Side-chain changes in a minibinder against a DinB-like protein

This site on a DinB-like domain-containing protein from Bacillota posed a problem of mixed chemistry. Its largely helical surface set leucines and aromatic rings among serines, amides and charged groups, so a binder had to cover nonpolar patches while leaving polar atoms with a partner or access to water.

Target sequence: MSDDNSQNSIDSLHNAFNFQLDISWQMLQIHLKGLGDEECLWRPSSKGLHVVNELGIWKADWPDSEDYDIGPSSIAWITWHIIFWWSMVFDYSFGNGTLTREDIHWPGDMIVVREKIKQLYDDWKNRLAMVSDEEFLSCEKTKWPFEERPLYELAAWLNLELMKNASEIGYCRFLYASRKY

Starting 75-residue binder: MTKEEIKEILKRIADFYLELIDKSKGPDAASLIIAAIITFGTLSEYLKENGYLDPDDGEEDLEKLVEKFFEYKRR

In silico complex, binder last:
């Protein structure tokens, strides 16, 4: 009897985080609709962050600068960036904690990109849904990229990053559509 | 978990977003501030609408994020 209110409150935090994540996810899906390989590999700026095919393996640029003078990243790079931080967070929170930046490549085409991002989204949501109240409030699982923070802060960070990256993809699609003008 | 505990969690999230903004550089900081305002606002409004926070809860924290935007503009 005494703990029903406490249990309902932590379930409400999980629901609030899931609601917020779903908004960011739906925004991403809107911007990924109809996005093909030519568009995602188009560079809005020759200096902007991008992906490079080296003997069949797509490697992503590591950021040296994100100032105005290098211009926007390609959509391919932004999708790699989503894959990168979600893969790392999942591995270091719930896996072996052995992934490196060099292990994570851009998948090579938008069909596989969509599949990979969907897999990461589902895995994260499913795993986070299984954490206990104690685990959600604990710092034990937050090994990358932030140490000594509660898991809910890491989840809040992922929701923030997805919202930001989804909006960036959407803008790049407007740039592509108008690239000749 | 009580309303007071949920309020404390929101405060910690806002403070964490402020740390992320303070560590970001150049134009990316402005984008991060806007994303933080939207993301925090969505989270707090969901909790208020479902009765897990009082209507005034989290407003001071939201104001801190908004103030960060005005500090950036003065740059």
């Amino acid at each position: 009897m005494s703990d029903d209110n406490s249990q309902n409150s932590i379930d409400s935090l999980h629901n609030a985080f899931n609601f917020q994540l779903d908004i960011s996810w739906q925004m991403l899906q809107i911007h990924l609709k109809g996005l093909g390989d030519e568009e995602c590999l188009w560079r809005p700026s020759s200096k902007g962050l991008h992906v490079v095919n080296e003997l069949g393996i797509w490697k992503a640029d590591w950021p040296d600068s994100e100032d105005y003078d290098i211009g926007p990243s390609s959509i391919a790079w932004i999708t790699w960036h989503i894959i990168f931080w979600w893969s790392m967070v999942f591995d270091y929170s719930f896996g072996n904690g052995t992934l490196t930046r060099e292990d994570i490549h851009w998948p090579g085409d938008m069909i596989v990109v969509r599949e990979k991002i969907k897999q990461l989204y589902d895995d994260w949501k499913n795993r986070l849904a299984m954490v206990s109240d104690e685990e959600f409030l604990s710092c034990e699982k937050t090994k990358w990229p932030f140490e000594e923070r509660p898991l809910y802060e890491l989840a809040a960070w992922l929701n923030l990053e997805l919202m930001k990256n989804a909006s960036e993809i959407g803008y790049c699609r407007f740039l592509y559509a108008s690239r000749k003008y | 978990m009580t309303k007071e505990e949920i309020k404390e969690i929101l405060k910690r999230i806002a403070d964490f977003y402020l740390e992320l903004i303070d560590k970001s550089k150049g134009p990316d900081a402005a984008s991060l501030i806007i994303a933080a305002i939207i993301t925090f606002g969505t989270l707090s409004e969901y909790l208020k609408e479902n009765g897990y926070l009082d209507p005034d809860d989290g407003e001071e924290d939201l104001e801190k994020l908004v103030e960060k935007f005005f500090e950036y503009k003065r740059r």

All structures and binding effects described here were computed, and none was checked by experiment. Each trial changed the binder and was compared with the parent sequence, meaning the best design up to that point.

1. The changes were F to H at position 16, E to D at position 19 and A to R at position 35. In the binder's first helix, F16 had touched target F146, R149 and E153, and E19 had formed a salt bridge with R149. In its second helix, A35 had grazed target L160 and K164. The modelled interface deteriorated sharply. H16 and D19 kept the same partners, while R35 hydrogen-bonded to the target L160 backbone and lay against M163 and K164. Repulsion from that lysine was a plausible cause, though the trial did not isolate it.

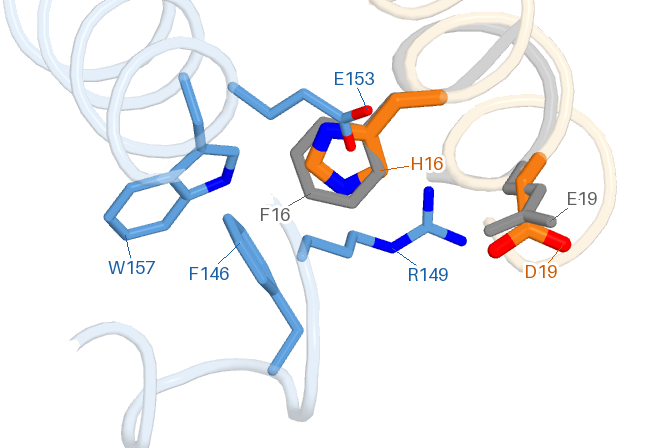
F to H at position 16 and E to D at position 19, with old side chains in gray, new ones in orange and target F146, R149, E153 and W157 in blue. Only one of the repeated predictions is pictured each time, with dashes for its possible hydrogen bonds; the text follows the consensus of the predictions, so the two can differ.

2. S to Y at position 31 replaced a second-helix serine that had only brushed target K164. The modelled interface was essentially unchanged, and serine stayed. The tyrosine rested against K164, but covering more of a flexible, charged side chain apparently added little.

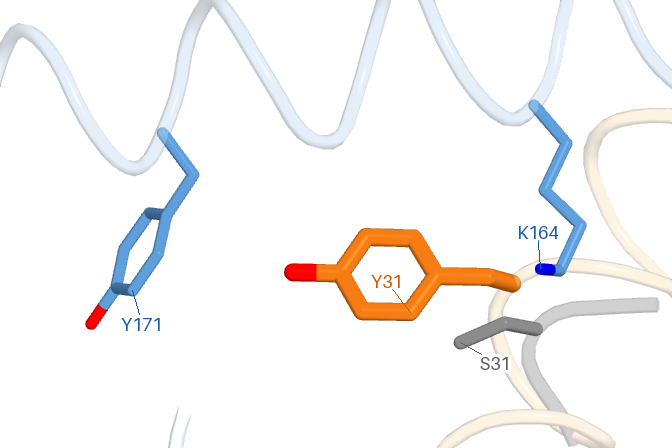
S to Y at position 31, beside target K164 and Y171.

3. Y to F at position 52 removed the hydroxyl from a loop residue that had touched target S9 and S12 and hydrogen-bonded to S12. The modelled interface held steady, and the change was not kept. Phenylalanine lost the bond but contacted target N8, S9 and S12, suggesting that the hydroxyl was dispensable.

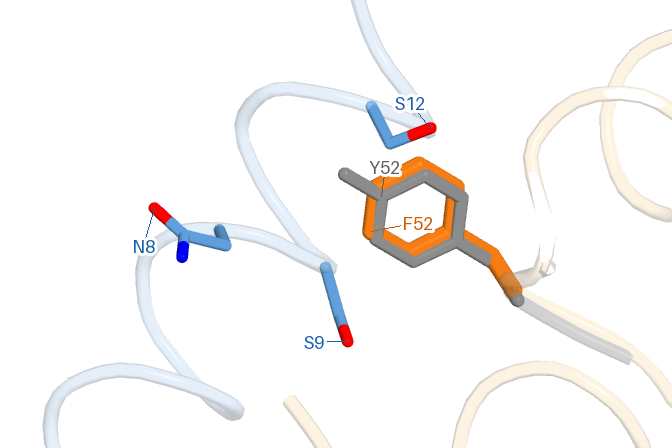
Y to F at position 52, near target N8, S9 and S12.

4. I to G at position 9 removed a first-helix side chain that had nestled against target L13 and Y152. The modelled interface deteriorated. Glycine hardly reached Y152, and binder M1 lost a backbone hydrogen bond to target S6. Lost hydrophobic contact was the likely cost, perhaps compounded by glycine's tendency to loosen helices.

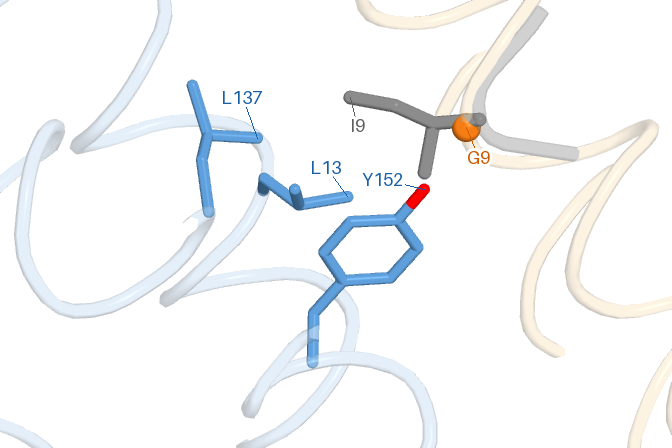
I to G at position 9, with target L13, L137 and Y152.

5. R to K at position 12 altered the first-helix residue that had formed a salt bridge with target E153. This made no appreciable difference to the modelled interface, so arginine remained. Lysine lay against target Y152 without forming the bridge, which hinted that the ion pair was replaceable.

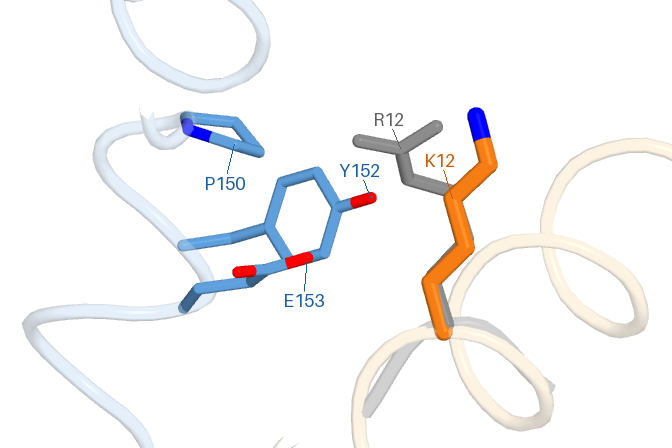
R to K at position 12, with target P150, Y152 and E153.

6. This trial combined T to V at position 2, L to K at position 43 and Y to K at position 52. Binder T2 had skimmed target S9, L43 in the second helix had sat against target A16, F17 and Q20, and Y52 had contacted target S9 and S12. The modelled interface deteriorated severely. The binder could not be placed reliably, so its new contacts were unknown. Putting a charge into the largely nonpolar seat of L43 was a reasonable suspect, but the other changes could have contributed.

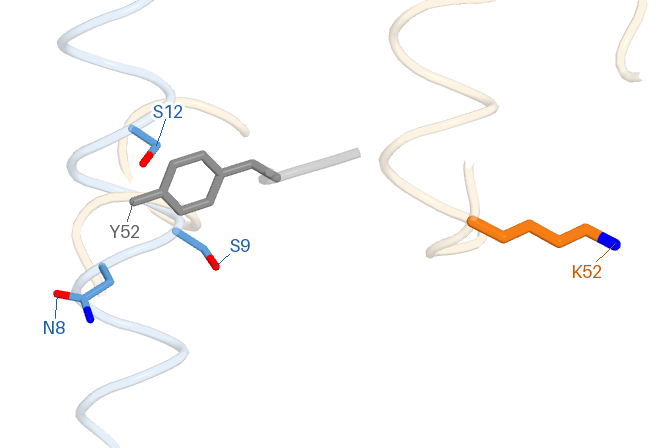
Y to K at position 52, overlaid on the earlier design's pose beside target N8, S9 and S12.

7. R to S at position 12 put a short, neutral side chain in place of the arginine paired with target E153. The modelled interface fared about as well as before, and the parent sequence stood. Serine hydrogen-bonded to target Y152 and E153. As with lysine, alternative contacts may have made up for the salt bridge.

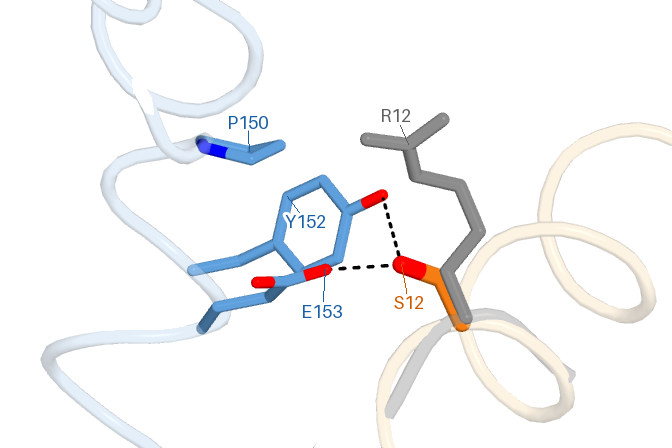
R to S at position 12, near target P150, Y152 and E153.

8. A to I at position 35 enlarged a residue that had made only glancing contact with target L160 and K164. The result was a deterioration of the modelled interface. Isoleucine pressed against target M163 and K164, while binder T39 lost contact with target N159. Since isoleucine is uncharged, bulk may have been the trouble, and possibly part of the trouble with arginine in trial 1.

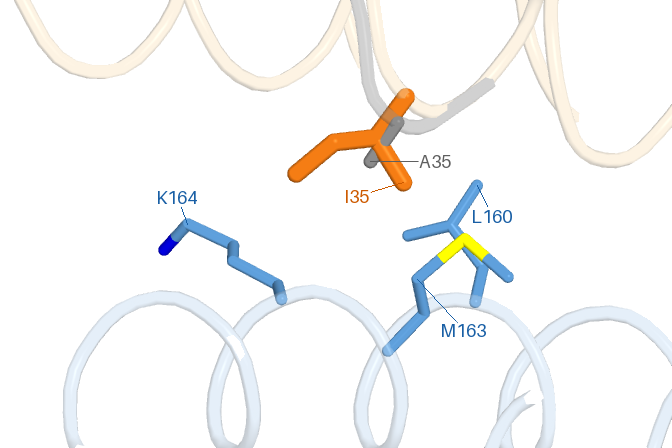
A to I at position 35, facing target L160, M163 and K164.

9. M to L at position 1 changed the binder's N-terminal residue, which had touched target S9, I10, L13 and L137 and made backbone hydrogen bonds with S6 and S9. The modelled interface improved, and this variant became the parent sequence. Leucine retained only the contact and backbone hydrogen bond with target S9, so the contacts did not explain the gain.

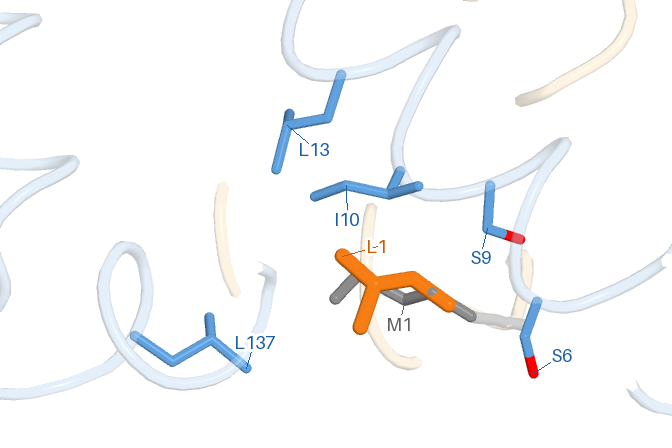
M to L at position 1, with target S6, S9, I10, L13 and L137.

10. T to A at position 42 trimmed a second-helix residue that had met target F19, Q20 and I23. This improved the modelled interface and was carried forward alongside L1. Alanine touched only I23. Elsewhere, binder Y17 gained a hydrogen bond to target Q20, binder L1 reached target L13, and binder T39 traded target N159 for M163, although binder L20 lost target F146. Alanine may have helped by stabilizing the helix and leaving room around Q20.

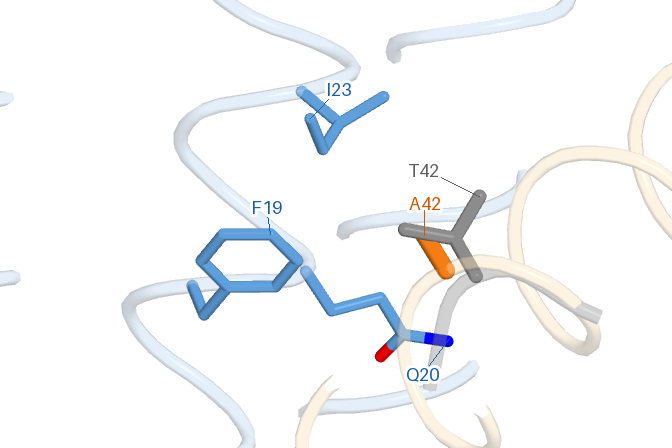
T to A at position 42, beside target F19, Q20 and I23.

11. T to V at position 39 exchanged a hydroxyl for a methyl group in the second helix. Threonine had touched target Q20 and M163, with a backbone hydrogen bond to Q20. The modelled interface stayed about level, and threonine was retained. Valine preserved those interactions and added target L160. The similar shapes of the two side chains probably mattered more than their polarity.

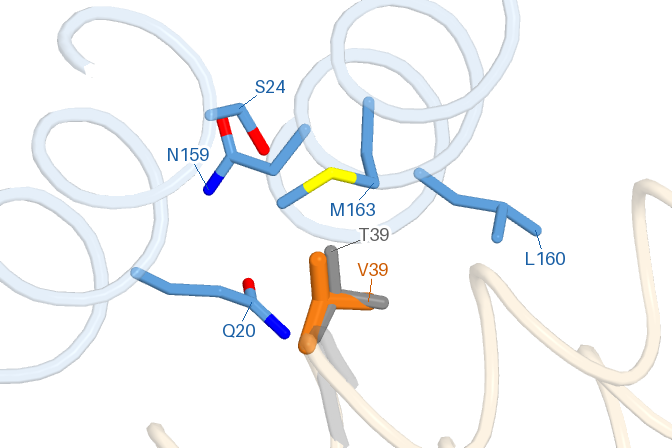
T to V at position 39, among target Q20, S24, N159, L160 and M163.

12. The second helix received L to Y at position 32, A to M at position 42 and L to D at position 43. Binder L32 had leaned on target L160 and K164, A42 on target I23, and L43 on target A16, F17 and Q20. The modelled interface deteriorated greatly, and no trustworthy arrangement of the complex emerged. As in trial 6, a charge at position 43 may have been costly to bury, but the added bulk at positions 32 and 42 could not be ruled out.

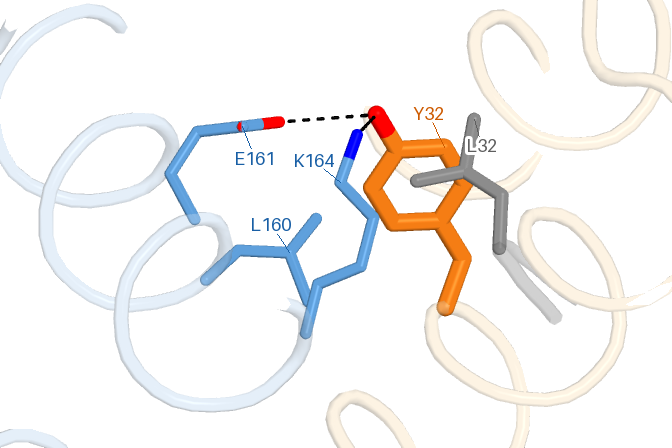
L to Y at position 32, near target L160, E161 and K164.

13. This trial joined E to K at position 5, F to L at position 16 and L to M at position 47. In the binder's first helix, E5 had lacked a consistent partner and F16 had touched target F146, R149 and E153. In the second, L47 had just reached target I10 and A16. The modelled interface improved, and all three changes entered the parent sequence. K5 met target L137, L16 kept only target E153, and M47 settled against target A16. Binder L1 and R12 also gained target D133 and Y152, respectively. Better packing by the long chains of lysine and methionine was a possible reason, but no single change could be credited.

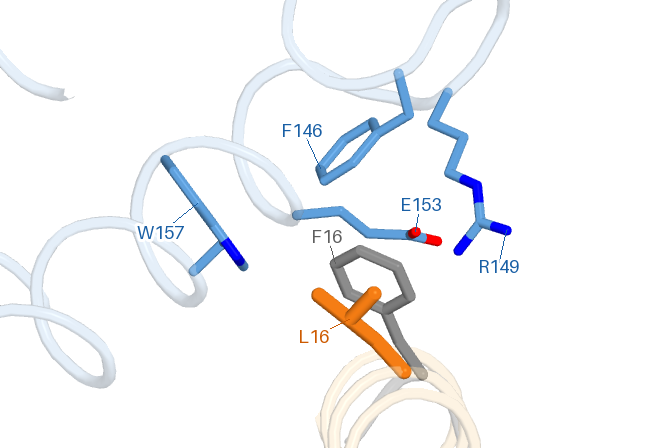
F to L at position 16, with target F146, R149, E153 and W157.

14. T to V at position 39 recurred in the new parent sequence, where threonine still contacted target Q20 and M163. The modelled interface was neither clearly better nor worse, and threonine stayed. Valine again kept the backbone hydrogen bond to Q20 and added target L160, while binder Y52 shifted from target S12 to I10. The position seemed to accept either side chain in both backgrounds.

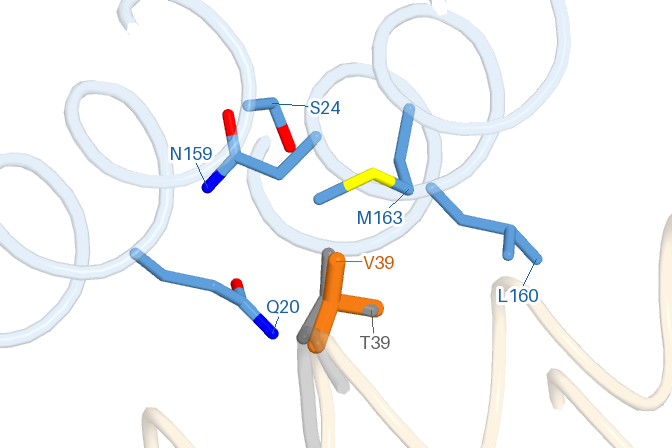
T to V at position 39, with target Q20, S24, N159, L160 and M163.

15. I to K at position 9 introduced a charge where isoleucine had rested against target L13, L137 and Y152. The modelled interface deteriorated, and isoleucine was kept. Lysine reached the same residues, but binder L1, K5 and R12 lost their contacts with target D133, L137 and Y152, respectively, and R12 came near the like-charged target R149. Together with the glycine result, this suggested that the patch needed a side chain both substantial and nonpolar.

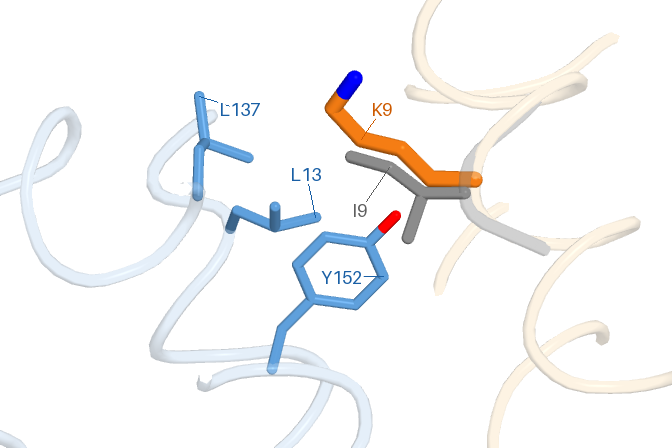
I to K at position 9, against target L13, L137 and Y152.

The best design came from trial 13, and its confidently modelled interface was greatly improved over the start. It carried M to L at position 1, E to K at position 5, F to L at position 16, T to A at position 42 and L to M at position 47.

Final sequence: LTKEKIKEILKRIADLYLELIDKSKGPDAASLIIAAIITFGALSEYMKENGYLDPDDGEEDLEKLVEKFFEYKRR

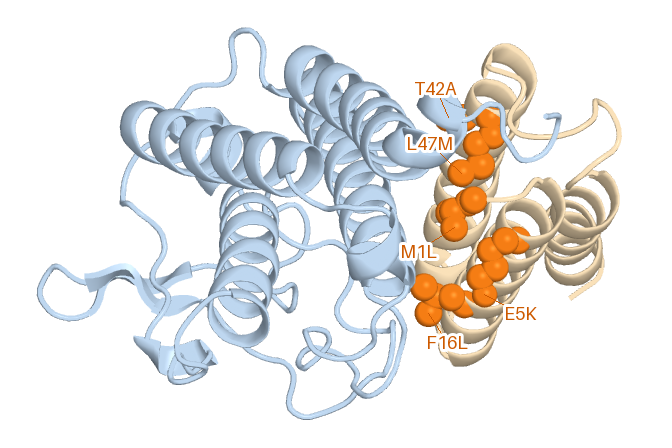
The whole final complex, with the target in pale blue, the binder in pale orange and side chains that differ from the start as orange spheres.

For this target, the predictions favored hydrophobic side chains along both binder helices. The clearest case was isoleucine at position 9, against target L13, L137 and Y152. Leucine at position 43, against target A16, F17 and Q20, also appeared important, though only combined changes tested it. Binder I13, Y17, L20 and Y46 made further contacts but were never varied. Small residues were favored along the second helix, where alanine did better than isoleucine at position 35 and better than threonine at position 42. Leucine was preferred to methionine at position 1, while K5, L16 and M47 were supported only as a set.

The predictions allowed more freedom at binder positions 12 (R, K or S), 31 (S or Y), 39 (T or V) and 52 (Y or F). They argued against removing or charging the side chain at position 9, against bulk at position 35 beside target M163 and K164 and, less certainly, against a charge of either sign at position 43.